# Reading an antibody interface on a PepSY-like domain

The starting design is an antibody Fv set against a loop and neighboring strands of a beta-lactamase-inhibitor-like PepSY-like domain-containing protein from Bacteroidota. All structures and binding effects here are computed, not measured.

Target: MSSTCSKHDDMVSGSTTVSSSSVPSAVTGSFNTRYPTASGQIEWEKENGNTYKVKFFLGAQRWQAIFGSDGSFISEKMI

Starting design: VH: DVKLQESGGGSVKLGGSLKLSCVVSGFTDSRHFMSWVRQTPEKRLELVAVISWYGDETYYPDNVKGRFTISRDNAENTLYLQMSSLKSEDTALYYCARNDPRDGAMDYWGQGTSVTVSS VL: DIQLTQSPASLAVSLGQRATISCRASQSLIRRGVNLLHWYQHKPGQPPKLLIKYASTLVSGVPARFSGSGSGTDFTLNIHPVEEEDTATYYCQHFLGFGTTFGGGTKLEIK

The predicted pose of the binder on its target:
């Protein structure tokens, strides 16, 4: 039985680092098309709700973006 | 609508200094970089300087490095170019432009301010 | 360092005809599967205007008579049909890291 309290609410921390090979090709394709200048180590995380977060660099600035599993762009921000 | 307006151009003697300004109005997206690009009398476009949004990264091509300094004041929505040790080759129409860091495209440009360096 | 060579340096085209402008890169401009090559129009007395991104993607609000093609090192801007208002200098541009390279420009005149 799931117990939900402030410390055990996994909705905030429900992301899991995944290898790029497990990311849908629609998502990696959208990433490559949107951020052709991306550099540095590309890190993927699978989010709750079937979305994917990617962390990368544009120049020396770290960024993250979130895509739906169908490759749709959801959001981006500097981190 | 984003609009950019340069000012501060003029005539200056060899070895002189000049500071250009670019005021940004209608700005709604804070994640863009800013650039200075100049058009020479021969109608070539040359990058002069680039600055990241927070000003923590800058880039200069070799022919202006050490002589020009790009800076920005985000509270005043203003971009600057401090030019020193001016050479005749620096005579140009100077534009500020907004860059998309994702692909390097410059989607907004100002009208330009003219700099003439004379002996 | 990537160099962009445009040809011709100038051309004159009759109203309604096709203008073809070439941009050649010293190395491939493909990054992450896309061509990082952009085209600009610069009319006298006006700021430069972005026309095409990624070699072939038309920017919103740009007339459909503008088109771009090519991949890797060879790129083409086409204007068809050419109109009076197209008198301008056209530049290709590549960006990598913070570095930006422009082609030398191609001046188009309508005769």
């Amino acid at each position: 039985m799931s117990s939900t309290c402030s410390k055990h609410d996994d909705m905030v921390s429900g992301s899991t680092t995944v290898s790029s090979s497990s990311v849908p090709s629609a998502v990696t394709g959208s990433f490559n098309t949107r951020y052709p200048t991306a550099s540095g180590q590309i890190e993927w995380e699978k989010e709750n709700g079937n979305t994917y977060k990617v962390k990368f660099f544009l120049g020396a600035q770290r960024w993250q973006a979130i895509f739906g599993s169908d490759g749709s762009f959801i959001s981006e921000k500097m981190i | 609508d984003v609009k950019l307006q340069e000012s501060g151009g003029g005539s200056v003697k060899l070895g002189g200094s000049l500071k250009l300004s670019c005021v940004v109005s209608g700005f709604t997206d804070s994640r863009h970089f800013m650039s200075w690009v100049r058009q020479t009398p021969e109608k070539r476009l040359e990058l002069v300087a680039v600055i990241s949004w927070y000003g923590d990264e800058t880039y200069y091509p070799d022919n202006v490095k050490g002589r020009f300094t790009i800076s920005r004041d985000n509270a005043e929505n203003t971009l600057y170019l401090q030019m020193s040790s001016l050479k005749s080759e620096d005579t140009a129409l100077y534009y500020c432009a907004r860059n998309d860091p994702r692909d390097g495209a410059m989607d907004y440009w100002g009208q330009g301010t003219s700099v003439t360096v004379s002996s | 360092d990537i160099q962009l060579t445009q040809s011709p340096a100038s051309l004159a085209v009759s109203l309604g005809q096709r203008a073809t402008i070439s941009c050649r890169a010293s190395q491939s401009l493909i990054r992450r599967g896309v061509n990082l090559l952009h085209w600009y129009q610069h009319k006298p007395g006006q700021p430069p205007k972005l026309l095409i991104k990624y070699a072939s993607t038309l920017v919103s609000g740009v007339p459909a008579r503008f088109s771009g093609s090519g991949s890797g090192t060879d790129f083409t801007l086409n204007i068809h049909p050419v109109e009076e208002e197209d008198t301008a200098t056209y530049y290709c541009q590549h960006f990598l890291g913070f570095g930006t390279t422009f082609g030398g420009g191609t001046k188009l005149e309508i005769k």

Binder residues are marked HC (heavy chain) or LC (light chain) and numbered sequentially along each chain; unmarked residues are the target's. CDR-H3 and the light chain surround Pro36 and Thr37, while CDR-H1 and CDR-H2 reach Ala60, Trp63 and Met78. Each variant is compared with the baseline, the best design so far.

## The Pro36–Thr37 loop and its surroundings

HC Asp103 in CDR-H3 grazes Pro36 and Thr37. What does HC Asp103→Ser do?

Prediction: Affinity increases, and this becomes the baseline. The serine brushes Thr37 and LC Leu36 now packs there, though HC Arg102 loses a backbone hydrogen bond. A small neutral group may suit this uncharged loop better.

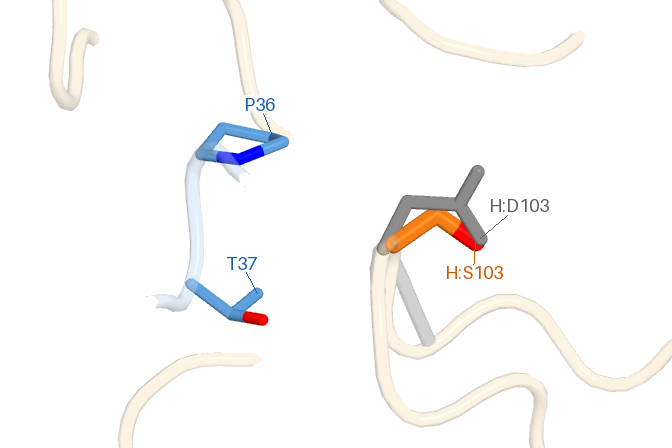
HC Asp103→Ser near Pro36 and Thr37, with the old side chain gray, the new one orange and target residues blue. Here and below, any dashes link polar atoms that lie close in one sampled model; the discussion ignores those that don't recur across predictions.

HC Pro101 packs against Leu58 and hydrogen-bonds to Thr37 through its backbone; LC Val34 rests on Pro36. What follows from HC Pro101→Ala + LC Val34→Leu?

Prediction: Affinity decreases sharply, and no reliable binding pose emerges. Losing proline's rigidity may loosen CDR-H3, but the leucine could also contribute.

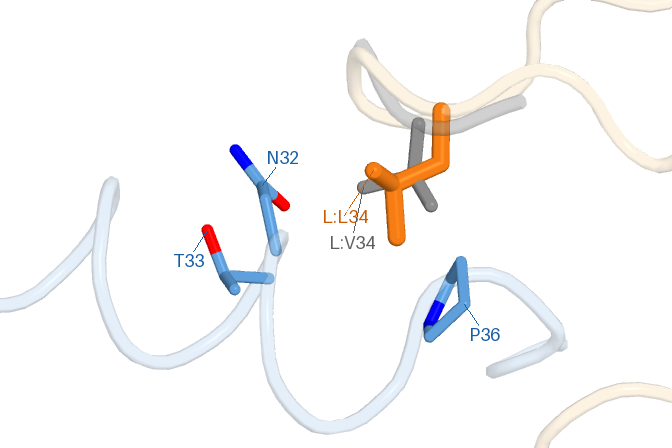
LC Val34→Leu beside Asn32, Thr33 and Pro36.

HC Arg31 lies against Met78, while HC Ser52 grazes Gln61 and LC Phe98 grazes Gly59. How does HC Arg31→Lys + HC Ser52→Arg + LC Phe98→Tyr fare?

Prediction: Affinity holds about level. The lysine meets Trp63 and Glu76, the arginine hydrogen-bonds to Gln61, and the tyrosine to Ala60's backbone. Lost packing on Met78 may offset these gains.

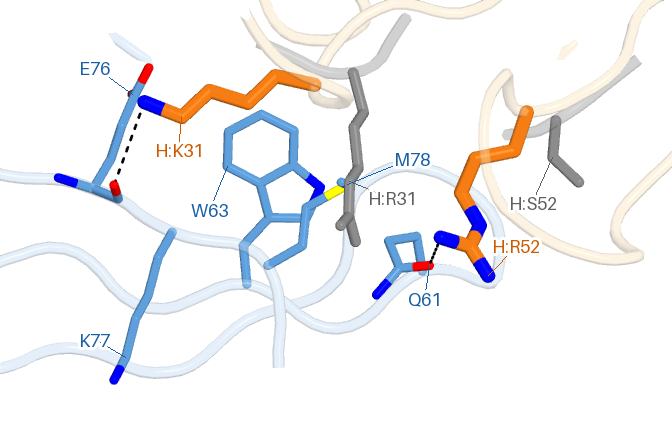
HC Arg31→Lys + HC Ser52→Arg near Gln61, Trp63, Glu76 and Met78.

LC Arg32 in CDR-L1 lies across Asn32, Pro36 and Ala38, hydrogen-bonding to Asn32 and Ala38's backbone. What about LC Arg32→Lys?

Prediction: A large decrease in affinity follows, with no dependable pose. Lysine keeps the charge, so arginine's flat, multiply hydrogen-bonding tip probably matters.

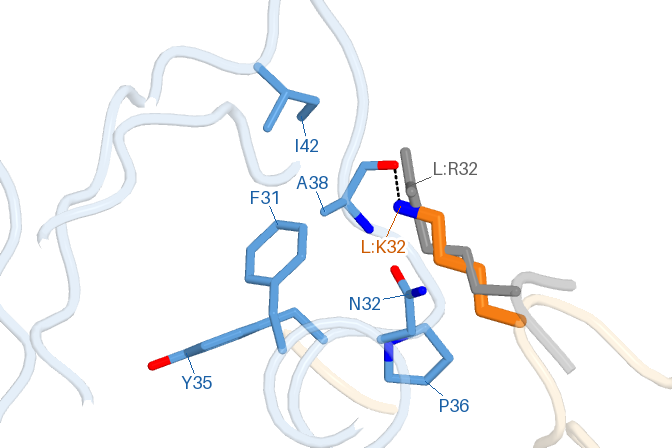
LC Arg32→Lys among Asn32, Pro36, Ala38 and Ile42.

HC Gly104 only skims Thr37. What happens with HC Gly104→Ser?

Prediction: Affinity decreases steeply, and the pose becomes uncertain. Contacts do not explain this; CDR-H3 may need glycine's backbone freedom or small size.

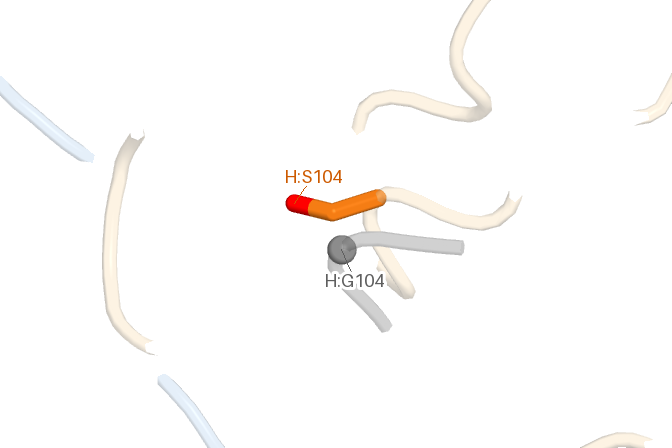
HC Gly104→Ser, with no target residue close enough to draw.

HC Phe33 grazes Leu58, Gly59 and Gln61, HC Ser103 brushes Thr37, and LC Gly99 makes no steady contact. What does HC Phe33→Asp + HC Ser103→Asp + LC Gly99→Leu do?

Prediction: Affinity decreases. Of the new residues, only HC Asp103 touches the target, and LC Leu36 leaves Thr37. Undoing the earlier serine replacement plausibly accounts for some of the loss.

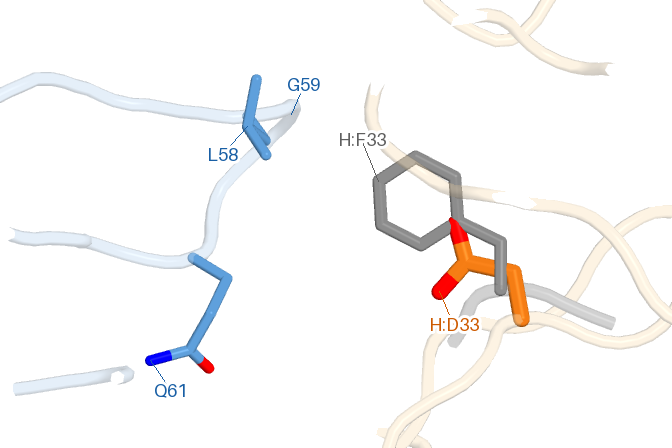
HC Phe33→Asp near Leu58, Gly59 and Gln61.

HC Asn99 has no steady target contact, and LC Arg31 skims Pro36. How does HC Asn99→Ile + LC Arg31→Asn compare?

Prediction: Affinity increases, giving a new baseline. The asparagine hydrogen-bonds to Pro36's backbone, and LC Leu96 settles against Thr37. A short amide seems suited to that backbone, though the isoleucine, which makes no contact, may help indirectly.

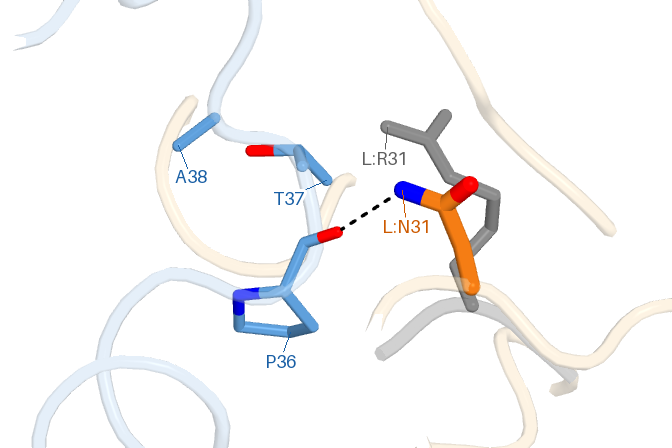
LC Arg31→Asn beside Pro36, Thr37 and Ala38.

## The strands at Gln61 and Glu76

HC Tyr54 in CDR-H2 packs against Gln61 and Met78; HC Asp29 and LC Gly97 lack steady contacts. What comes of HC Asp29→Phe + HC Tyr54→Lys + LC Gly97→Asn?

Prediction: Affinity is essentially unchanged. The lysine only brushes Gln61 and HC Pro101 leaves Leu58, but HC Trp53 gains Leu58, Gln61 and Trp63, perhaps compensating.

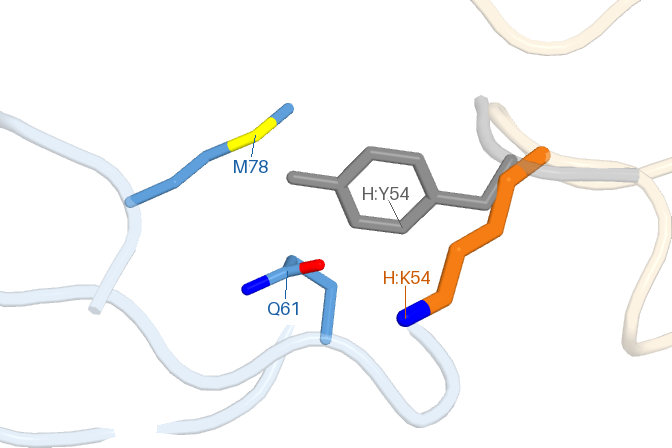
HC Tyr54→Lys near Gln61 and Met78.

HC Trp53 rests on Met78, and LC Leu96 on Thr37. What does HC Trp53→Met + LC Leu96→Tyr do?

Prediction: Little changes in affinity. Methionine packs against Gln61 and Trp63 instead, and tyrosine keeps the Thr37 contact, apparently an even trade.

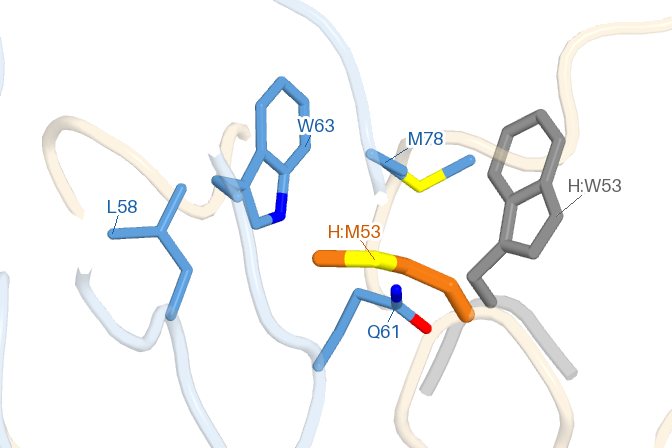
HC Trp53→Met among Leu58, Gln61, Trp63 and Met78.

HC Arg102 sits near the like-charged Arg34, packs against Tyr35, salt-bridges to Glu76 and bonds to Thr37 through its backbone. What about HC Arg102→Tyr?

Prediction: Affinity decreases greatly. Tyrosine keeps the Tyr35 and Thr37 contacts and hydrogen-bonds to Glu76. The salt bridge thus seems worth more than any relief from repulsion by Arg34.

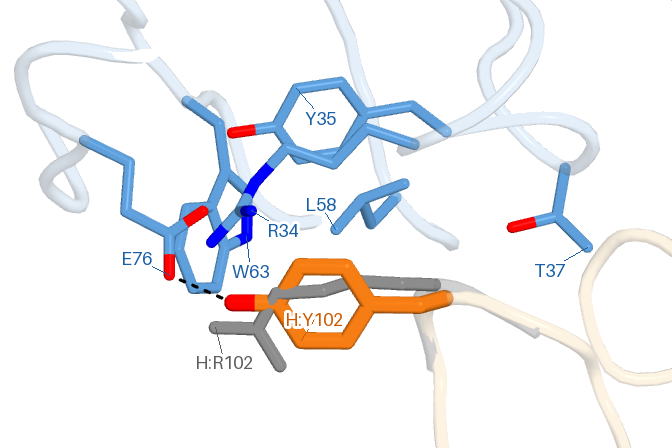
HC Arg102→Tyr among Arg34, Tyr35, Thr37 and Glu76.

## Across both chains' loops

HC Phe33 grazes Leu58 and Gly59, and HC Glu57 hydrogen-bonds to Ala60's backbone. LC Arg32 spans Asn32, Pro36, Ala38 and Ile42. How does HC Phe33→Trp + HC Glu57→Asp + LC Arg32→Ile fare?

Prediction: There is a large decrease in affinity and no trustworthy pose. Isoleucine cannot supply arginine's hydrogen bonds, a likely cause, though the other replacements may contribute.

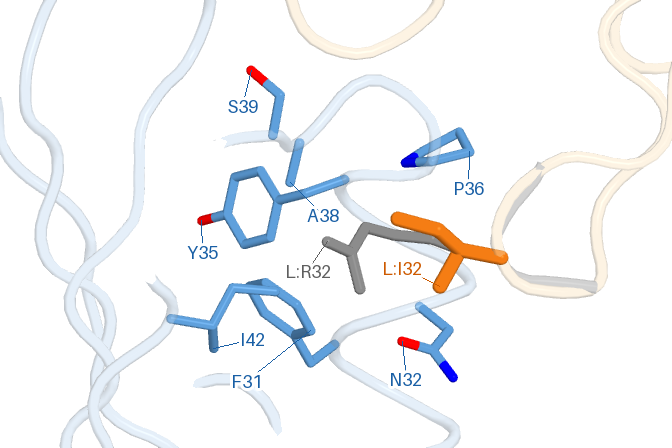
LC Arg32→Ile among Asn32, Pro36, Ala38 and Ile42.

HC Asp29 and LC Val59 make no steady contact, while HC Arg102 pairs with Glu76. What follows from HC Asp29→Phe + HC Arg102→Tyr + LC Val59→Glu?

Prediction: Affinity decreases sharply. The phenylalanine and glutamate stay off the target, and extra packing by HC Trp53 does not appear to make up for the missing salt bridge.

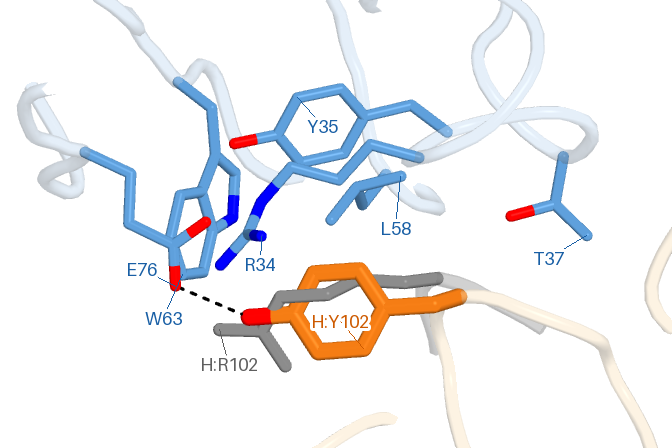
HC Arg102→Tyr near Tyr35, Thr37, Trp63 and Glu76.

HC Phe33 skims Leu58 and Gly59, HC Ser103 skims Thr37, and LC Tyr54 in CDR-L2 packs against Pro36. What does HC Phe33→Asp + HC Ser103→Gly + LC Tyr54→Val do?

Prediction: Affinity decreases by a wide margin. The aspartate and valine lose contact, the glycine only grazes the loop, and HC Glu57 loses its Ala60 bond. Aromatic rings pack well on proline, so removing this one may be costly, though its effect is not isolated.

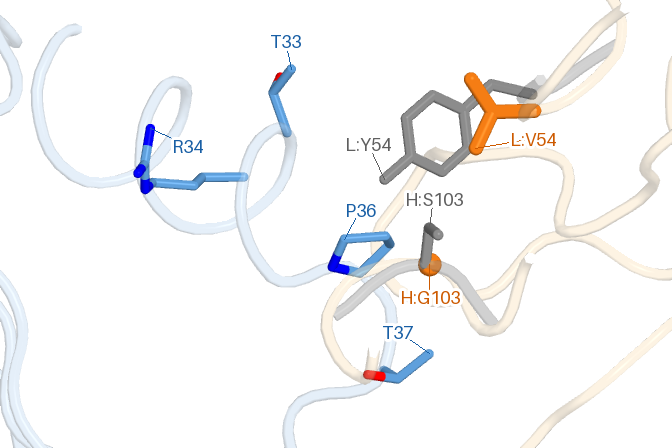
LC Tyr54→Val + HC Ser103→Gly near Arg34, Pro36 and Thr37.

HC Pro101 holds Thr37 and Leu58, LC Arg32 spans Asn32 to Ile42, and LC Val34 rests on Pro36. What about HC Pro101→Glu + LC Arg32→Tyr + LC Val34→Tyr?

Prediction: Again affinity decreases greatly, without a credible pose. Losing the arginine could suffice, and the other replacements may add strain or crowding.

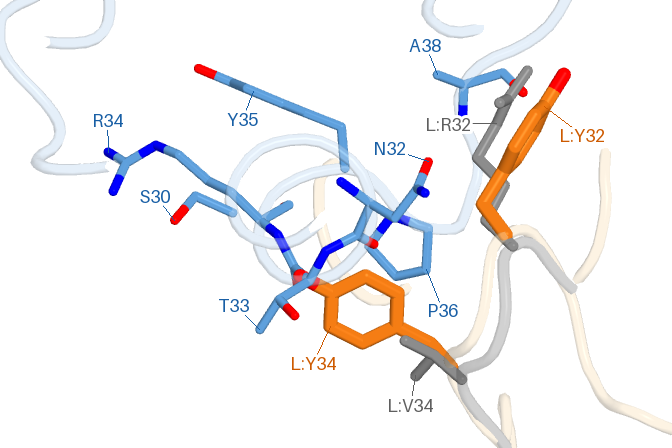
LC Arg32→Tyr + LC Val34→Tyr, laid onto the baseline's pose near Asn32, Thr33, Pro36 and Ala38.

## The rim and center of the site

LC Val34 packs against Pro36. What does LC Val34→Ile do?

Prediction: Affinity stays about the same. Isoleucine keeps Pro36 and reaches Thr33, while HC Tyr54 slips off Met78. There appears to be room for an extra carbon, but no reward.

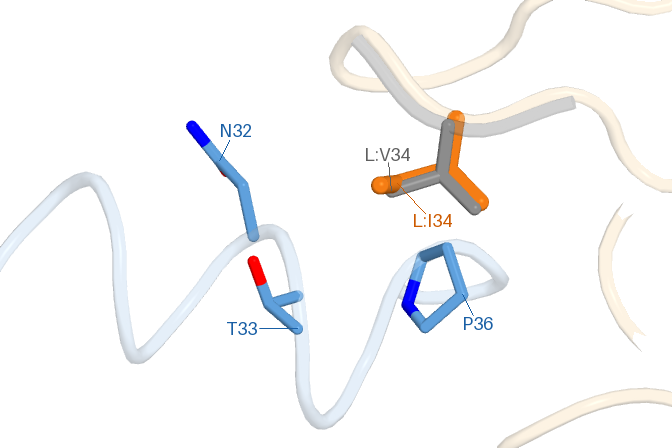
LC Val34→Ile beside Asn32, Thr33 and Pro36.

HC Arg102 salt-bridges to Glu76, and LC Val59 has no steady contact. How does HC Arg102→Tyr + LC Val59→Glu compare?

Prediction: The decrease in affinity is large. The glutamate makes no contact, and the tyrosine again offers Glu76 only a neutral partner, the probable cause.

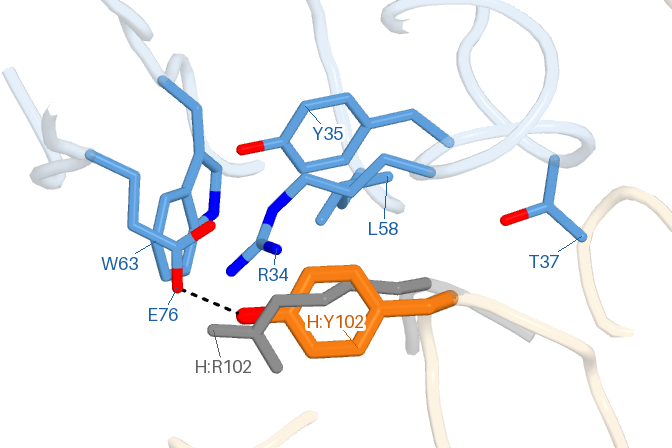
HC Arg102→Tyr near Arg34, Tyr35 and Glu76.

HC Trp53 touches Met78, HC Tyr54 touches Gln61 and Met78, and LC Gly97 has no steady contact. What comes of HC Trp53→Met + HC Tyr54→Lys + LC Gly97→Asn?

Prediction: Affinity increases, and the variant becomes the baseline. Methionine packs against Gln61 and Trp63, lysine hydrogen-bonds to Gln61, and asparagine grazes Ser39. Each appeared earlier in a variant with no net effect, so the combination may matter: two flexible side chains might fit around Gln61 better than two rings.

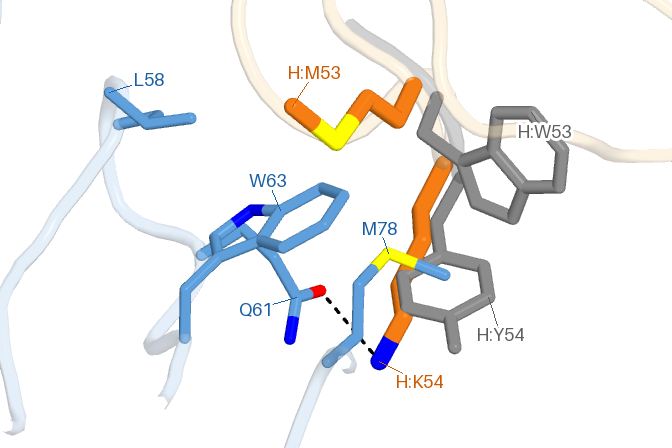
HC Trp53→Met + HC Tyr54→Lys among Leu58, Gln61, Trp63 and Met78.

## What the target wants

The best design carries HC Trp53→Met + HC Tyr54→Lys + HC Asn99→Ile + HC Asp103→Ser + LC Arg31→Asn + LC Gly97→Asn. Its predicted affinity is far above the start's, and its interface is modelled with confidence.

Final design: VH: DVKLQESGGGSVKLGGSLKLSCVVSGFTDSRHFMSWVRQTPEKRLELVAVISMKGDETYYPDNVKGRFTISRDNAENTLYLQMSSLKSEDTALYYCARIDPRSGAMDYWGQGTSVTVSS VL: DIQLTQSPASLAVSLGQRATISCRASQSLINRGVNLLHWYQHKPGQPPKLLIKYASTLVSGVPARFSGSGSGTDFTLNIHPVEEEDTATYYCQHFLNFGTTFGGGTKLEIK

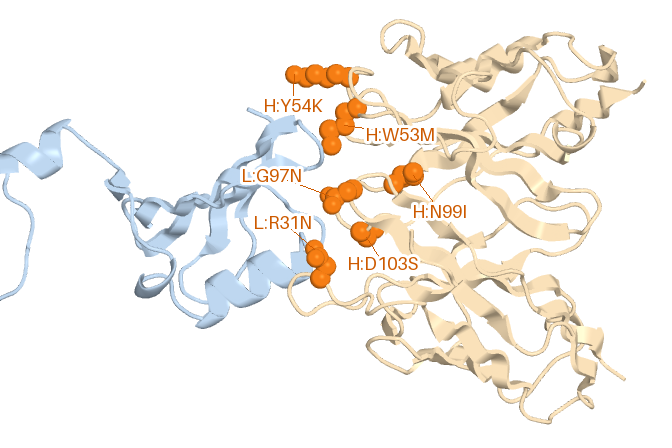
The final complex, with the target pale blue, the binder pale orange and side chains that differ from the start as orange spheres.

The predictions favor two anchoring arginines: HC Arg102, pairing with Glu76, and LC Arg32, bonding to Asn32 and Ala38. Around them, they favor HC Gly104 and a small neutral HC Ser103, and, less certainly, a rigid HC Pro101.

Pro36 appears to want LC Tyr54's ring, valine or isoleucine at LC 34, and a short hydrogen-bonding LC Asn31. The strands are more tolerant, with HC Met53 and HC Lys54 together at Gln61 favored in the best combination.

The changes to avoid are replacing either anchor, even with lysine at LC 32, adding a side chain at HC 104, and returning aspartate to HC 103. Extra contacts alone do not guarantee higher predicted affinity.